Side-chain changes in a minibinder against a Pyrobaculum ferredoxin subunit

A lone tryptophan sits on a strand beside the loops that form most of this binding site. It belongs to the target, a Pyrobaculum protein annotated as a ferredoxin subunit of nitrite reductase and ring-hydroxylating dioxygenase.

Target sequence: MKIKIRDLPEVAIVPIPELEAFVVRRGGEVYVYRDECPHAFCNFTTAGQLEGDHIVCTCHWCKFDLRTGASLTPELTAEPLRKISYRVEGEYIVFT

Starting 92-residue minibinder: QKLSKKEYRKEAKKANKFAIEANKLIQKVKDDPELLEKIKKEAKENGVDEKFIEDVLKGRGFPSDEARKNIKLYRKQYKLLHKIILKILGLN

Folding the sequences together gives this model.
Amino acid sequence: MKIKIRDLPEVAIVPIPELEAFVVRRGGEVYVYRDECPHAFCNFTTAGQLEGDHIVCTCHWCKFDLRTGASLTPELTAEPLRKISYRVEGEYIVFT
Amino acid sequence: QKLSKKEYRKEAKKANKFAIEANKLIQKVKDDPELLEKIKKEAKENGVDEKFIEDVLKGRGFPSDEARKNIKLYRKQYKLLHKIILKILGLN
Repeated sequence: MKIKIRDLPEVAIVPIPELEAFVVRRGGEVYVYRDECPHAFCNFTTAGQLEGDHIVCTCHWCKFDLRTGASLTPELTAEPLRKISYRVEGEYIVFT
Repeated sequence: QKLSKKEYRKEAKKANKFAIEANKLIQKVKDDPELLEKIKKEAKENGVDEKFIEDVLKGRGFPSDEARKNIKLYRKQYKLLHKIILKILGLN
């Protein structure tokens, strides 16, 4: 399965339902994570928002570094965003 | 043991429905201290726990292990808080 990068809007949380994941395209980079917030299972595709270099789950205001997936609110959860295996090949995100 | 991980996930998703909607409304009025105080007073009068109200109105969440212990209570309180906010804002 693959996704054409230029079909993705900039700075938007885009669902990948087949993988229960989302993708964000930002500044020539792509970031792919599981849709489910590790705190309390809200989905970023329904409750998430982007704030600078952070993605926020608005159910309980958990914040995560978009680039690394690390929790920025460890008092709520120390669990990071769950990564999805992929690589970028030319104009495509290729899922492995 | 309390809820299994699978049972907790199911209950949390039900609670999250109300949390999302309540927090959207709170974000719209976050710069209006008179409305926030009215929401706090009405929620307290209708039986929402005072600490819960303070945390939610200030945009604070709950630690994962506390949420798992109390998820059904949090669902009830989010549902009631959401209903009260809708009433105060005239959004029915």

Every structure and every effect on binding described here is computed, not measured. Each mutant is made from, and compared with, the working design, meaning the best so far. All changes are in the binder.

What does p.Lys13Glu do, given that this helix 1 lysine forms a salt bridge with target Glu36? It brings a predicted loss. No reliable placement of the binder emerges, but the likely cause is that repulsion between two acids replaces an attraction.

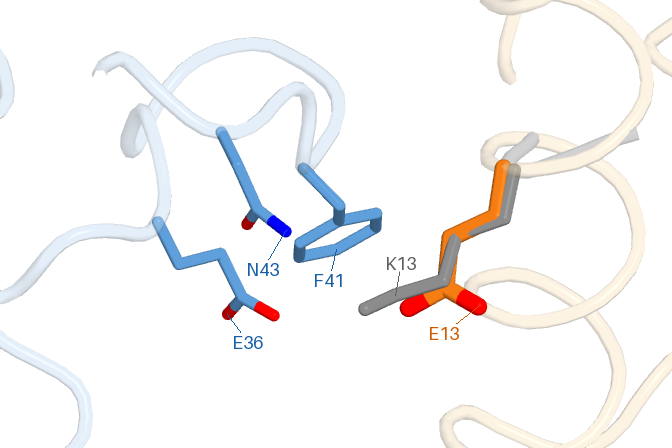
The p.Lys13Glu mutant overlaid on the earlier pose, with the old side chain gray, the new one orange, and target Glu36, Phe41 and Asn43 blue. Dashes in these pictures mark polar contacts in a single prediction; some don't hold up in repeat predictions, and the text doesn't count them.

How does p.Ile20Lys fare, where the helix 1 isoleucine rests against target Ala47 and Cys59? The modelled interface improves, and Lys20 enters the working design. It loses Cys59 but keeps Ala47 and hydrogen-bonds to target Thr46, so its stem probably preserves some packing while its tip adds a polar contact.

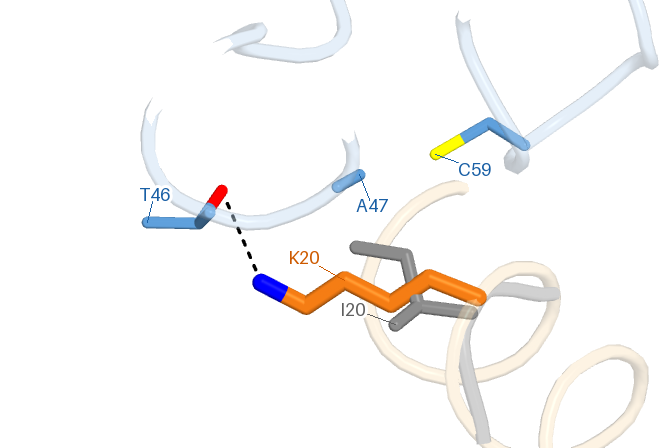
The p.Ile20Lys change beside target Thr46, Ala47 and Cys59.

What follows from p.Gly59Lys, at a loop glycine that only grazes target Trp61? Predicted affinity decreases, so glycine stays. The mutant's position on the target is uncertain, and the contacts offer no explanation.

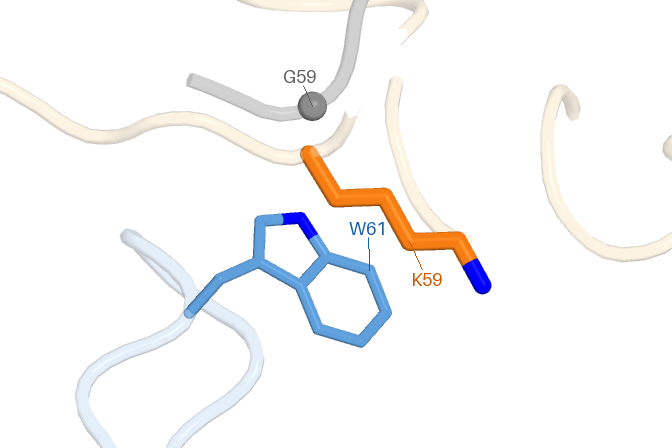
The p.Gly59Lys change beside target Trp61.

Binder Asn23, in helix 1, hydrogen-bonds to the backbone of target Thr58 and Cys59 and leans on Trp61; what does p.Asn23Phe do? The predicted loss is large, with no dependable model of the complex. A phenyl ring cannot make those bonds and may also be too bulky.

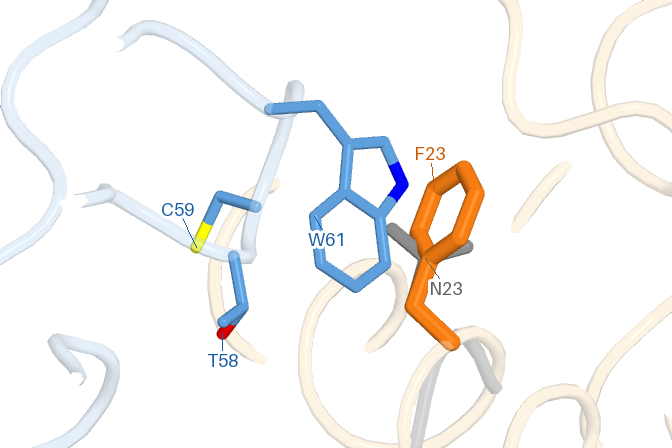
The p.Asn23Phe mutant overlaid on the earlier pose near target Thr58, Cys59 and Trp61.

And p.Asn23Leu, which offers the same three target residues a side chain nearer asparagine's size? This is also a far poorer predicted binder, with no settled pose. Together, the two mutants suggest that the amide's hydrogen bonds matter more than size alone.

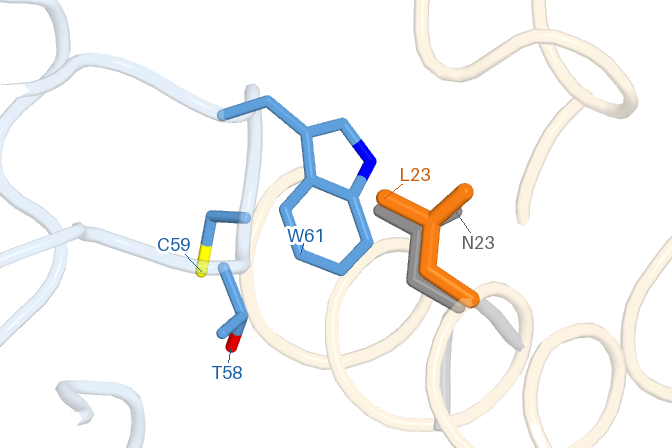
The p.Asn23Leu mutant overlaid on the earlier pose near target Thr58, Cys59 and Trp61.

What happens with p.Ser64His, where the helix 4 serine bonds to the backbone of target Leu76 through both its own backbone and its hydroxyl? The modelled interface deteriorates sharply. The new contacts are uncertain, but a rigid ring may fit badly so close to the target loop.

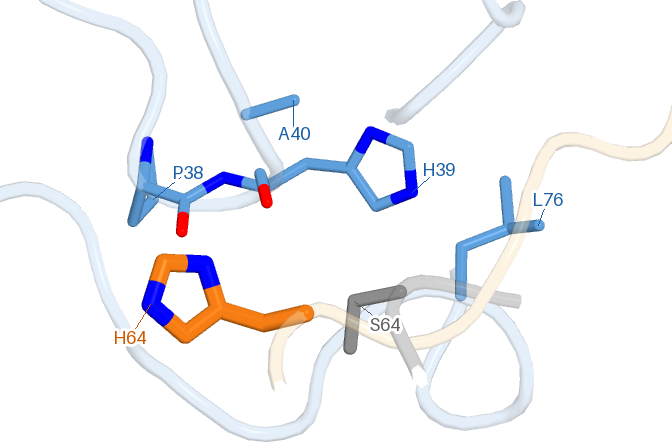
The p.Ser64His change among target Pro38, His39 and Leu76.

How does p.Tyr8Ala turn out, when this helix 1 tyrosine lies against target Phe41? It is far inferior by the score and cannot be placed reliably. A methyl group presumably cannot replace the broad contact between two aromatic side chains.

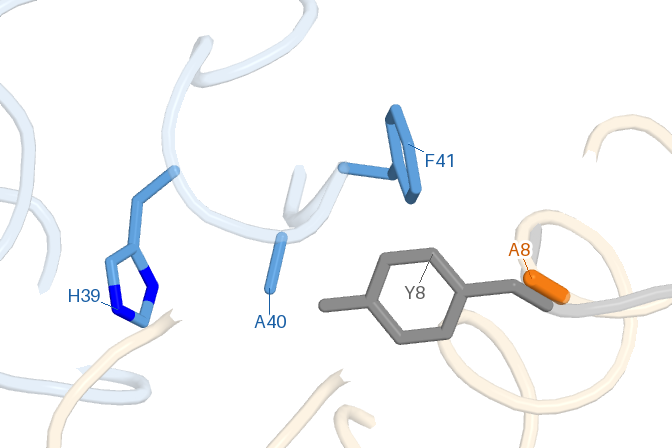
The p.Tyr8Ala mutant overlaid on the earlier pose near target His39, Ala40 and Phe41.

What about p.Ser64Ile, at the serine that bonds twice to target Leu76? Predicted affinity is essentially unchanged, and serine stays. Isoleucine keeps the backbone bond and meets target His39, while binder Tyr8 gains a bond to the His39 backbone and binder Ala12 touches target Ala40. These additions may offset the lost hydroxyl bond.

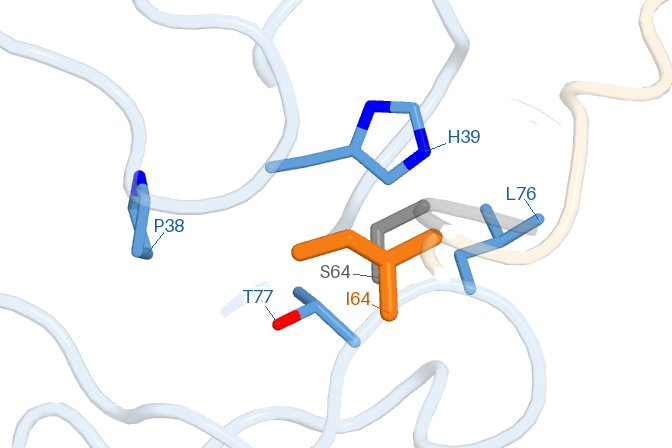
The p.Ser64Ile change among target Pro38, His39, Leu76 and Thr77.

Binder Asn16, in helix 1, hydrogen-bonds to the backbone of target Ala40 and nestles against Cys42 and Cys59; what comes of p.Asn16Asp? Predicted affinity decreases steeply, and no trustworthy pose results. Aspartate has a similar shape, but it cannot donate a hydrogen bond and probably puts a charge in an enclosed spot.

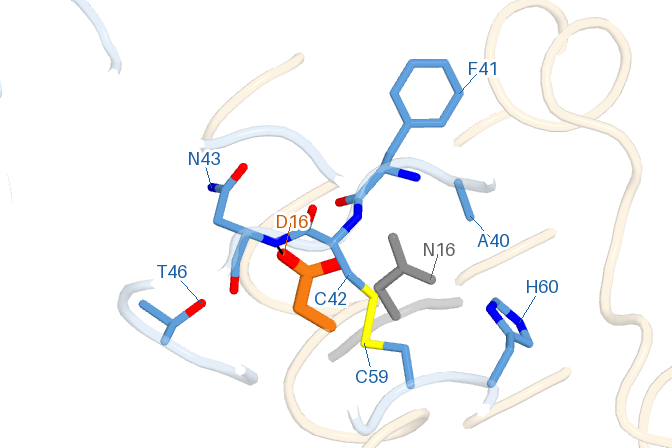
The p.Asn16Asp change among target Ala40, Cys42 and Cys59.

What is the effect of p.Lys20Leu, where lysine bonds to target Thr46 and touches Ala47? The mutant is a better predicted binder and becomes the working design. Leucine gives up the bond and contacts target Ala47 and Cys59. Isoleucine touches the same pair, so the advantage may lie in leucine's shape or its greater liking for helices.

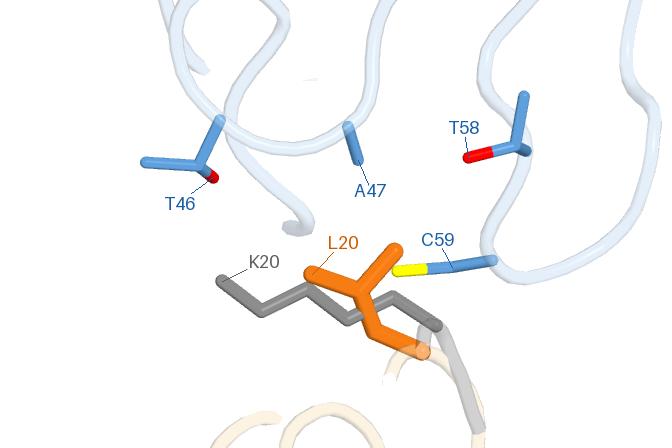
The p.Lys20Leu change beside target Thr46, Ala47 and Cys59.

How does p.Pro63Tyr fare, at a loop proline in only faint contact with target His39, Glu75 and Leu76? A large predicted loss follows, leaving the pose unresolved. Such light contacts explain little, though proline may hold the loop in shape.

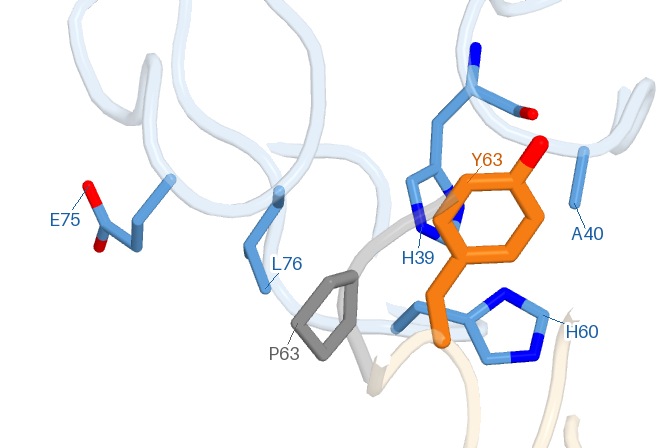
The p.Pro63Tyr mutant overlaid on the earlier pose near target His39, Glu75 and Leu76.

In helix 1, binder Arg9 forms a salt bridge with target Glu36 and lies against Phe41. In the binder's loop, Arg60 brushes target Trp61, and the Phe62 backbone bonds to target His39. What does p.Arg9Leu/p.Arg60Asn/p.Phe62Gln do? The modelled interface deteriorates greatly, with no clear arrangement. Losing the salt bridge may contribute, but no single change can be blamed.

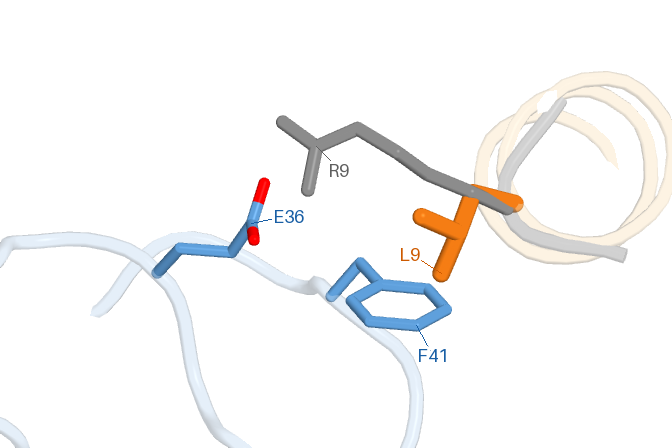
The p.Arg9Leu change overlaid on the earlier pose near target Glu36 and Phe41.

What of p.Arg9Trp alone, at the same arginine contacting target Glu36 and Phe41? By the score it is far inferior, and its placement is doubtful. Tryptophan cannot form a salt bridge, which suggests that this spot calls for charge as well as packing.

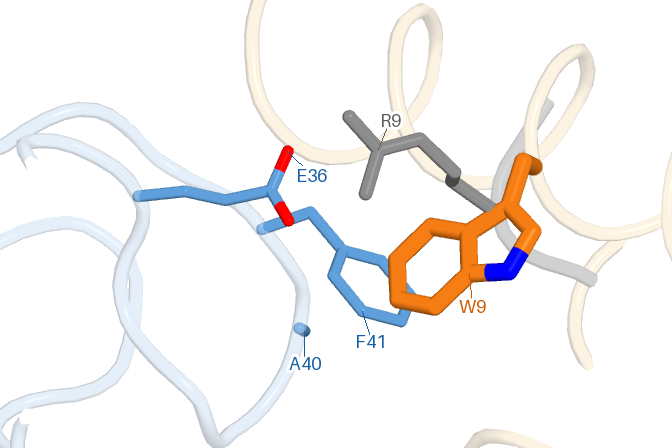
The p.Arg9Trp mutant overlaid on the earlier pose near target Glu36 and Phe41.

What results from p.Phe62Pro, where the binder's loop backbone bonds to target His39? It is a much poorer predicted binder, without a credible pose. Proline restricts the backbone, perhaps in a way this version of the loop cannot accommodate.

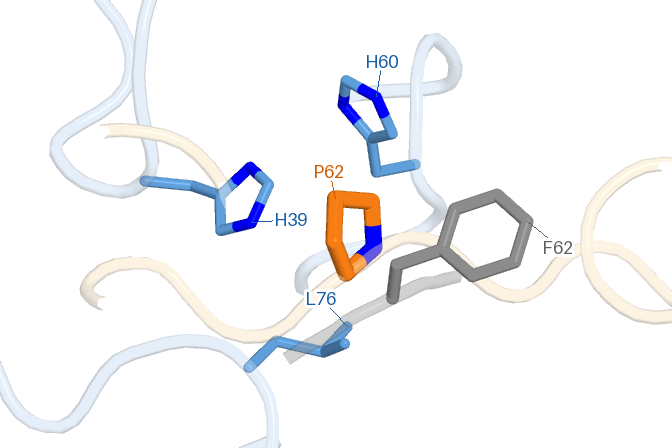
The p.Phe62Pro change near target His39, His60 and Leu76.

How does p.Ala12Val turn out, with this helix 1 alanine set against target Phe41? Predicted affinity decreases greatly. No firm contacts can be read, but branched valine may crowd the ring, and it suits helices less well.

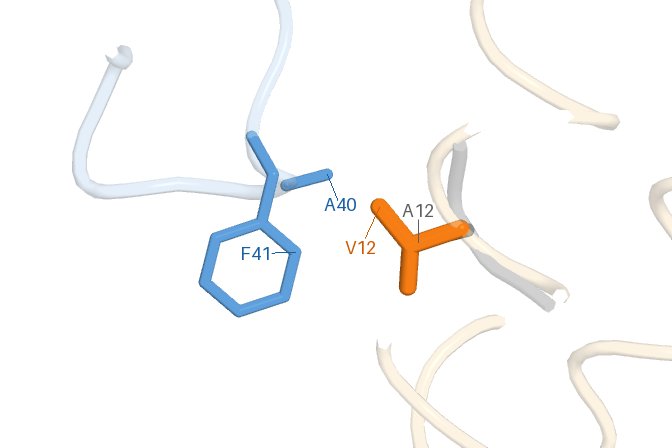
The p.Ala12Val mutant overlaid on the earlier pose near target Ala40 and Phe41.

What does p.Gly59Lys do in the present working design, where glycine still just skims target Trp61? It gives a large predicted gain and is carried forward. Lys59 settles against Trp61, binder Phe62 gains contact with target His39 and His60, and binder Leu20 loses target Cys59. The earlier mutant with this change differs only in having Lys20, so two nearby positive charges may have interfered with each other there.

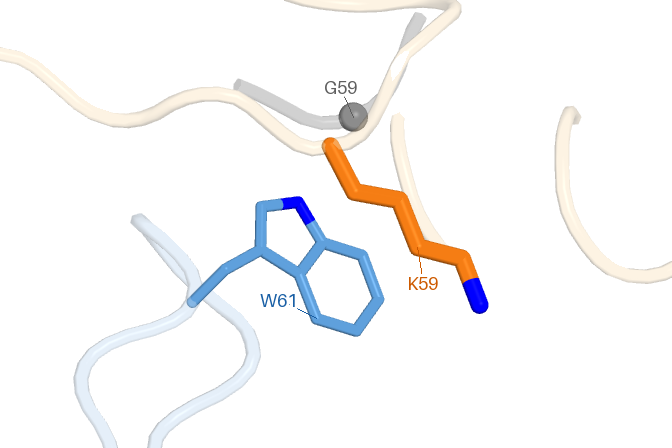
The p.Gly59Lys change beside target Trp61.

What happens with p.Asn16Leu, where asparagine now bonds to the backbone of target Ala40 and touches Cys42? The modelled interface deteriorates severely, with no convincing placement. Leucine, like aspartate, lacks a side-chain donor, which points to the hydrogen bond as the shared loss.

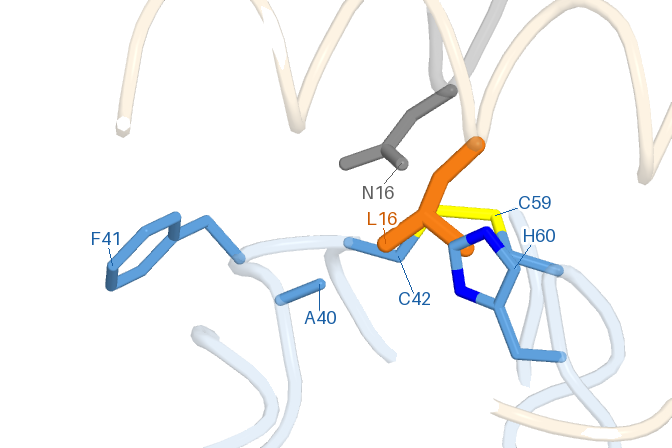
The p.Asn16Leu mutant overlaid on the earlier pose near target Ala40, Cys42 and Cys59.

Binder Phe62 touches target His39 and His60 and bonds to the former, Ser64 bonds to target Leu76, and Ala67 in helix 4 has no lasting target contact. How does p.Phe62Pro/p.Ser64Lys/p.Ala67Leu fare? Predicted affinity increases, and all three changes are kept. Pro62 retains the backbone bond to His39 and the contact with His60. Lys64 keeps the backbone-to-backbone bond with Leu76, touches His39, bonds to the backbone of target Pro38 and forms a salt bridge with target Glu79. Leu67 meets His60, whose backbone now bonds to that of binder Gly61. The added contacts may explain why proline is tolerated here, but Lys59 is also present now, and no one change can take the credit.

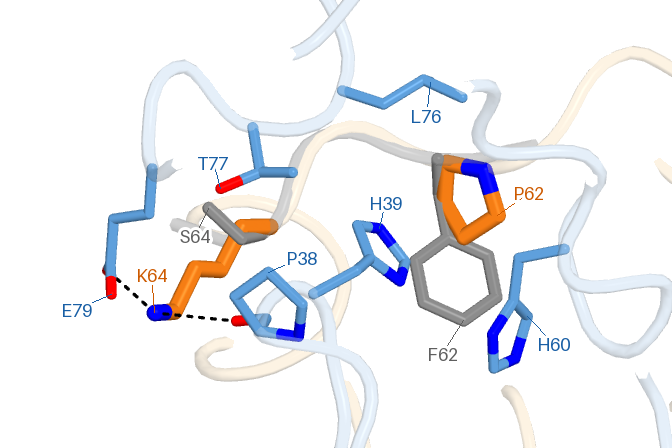
The p.Phe62Pro/p.Ser64Lys changes among target Pro38, His39, His60, Leu76 and Glu79.

The best design overall carries p.Ile20Leu/p.Gly59Lys/p.Phe62Pro/p.Ser64Lys/p.Ala67Leu. It is a far better predicted binder than the start, and its interface is modelled with confidence.

Final sequence: QKLSKKEYRKEAKKANKFALEANKLIQKVKDDPELLEKIKKEAKENGVDEKFIEDVLKKRGPPKDELRKNIKLYRKQYKLLHKIILKILGLN

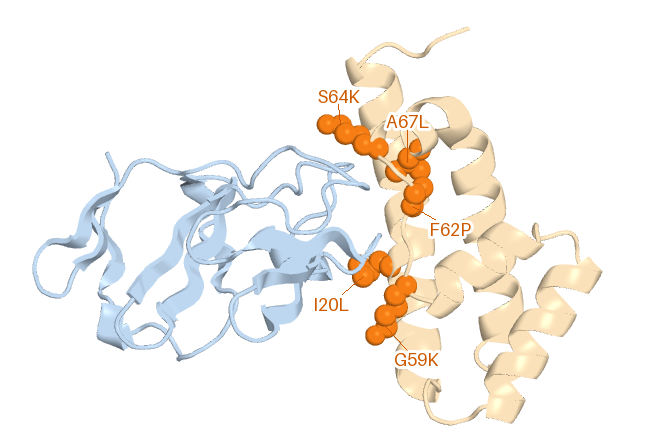
The whole final complex, with the target pale blue, the binder pale orange and side chains that differ from the start as orange spheres.

The predictions favor a binder whose first helix surrounds target Phe41 with an aromatic Tyr8, a small Ala12 and positive residues at 9 and 13. In the final model, Arg9 pairs with target Glu36, while Lys13 rests on Phe41. Asn16 and Asn23 supply neutral amides for the target's loop backbone, and leucine is the preferred residue tried at 20, against target Ala47.

In the binder's loop and helix 4, they favor Lys59 against target Trp61 when Leu20 is present, a retained Pro63, and Pro62, Lys64 and Leu67 as a set. That set reaches target His39, Leu76 and Glu79 and joins binder Tyr78 around target His60. They disfavor replacing either asparagine, removing the positive charges near target Glu36, trimming Tyr8, enlarging Ala12, placing histidine at 64, combining lysines at 20 and 59, or introducing Pro62 without its accompanying changes.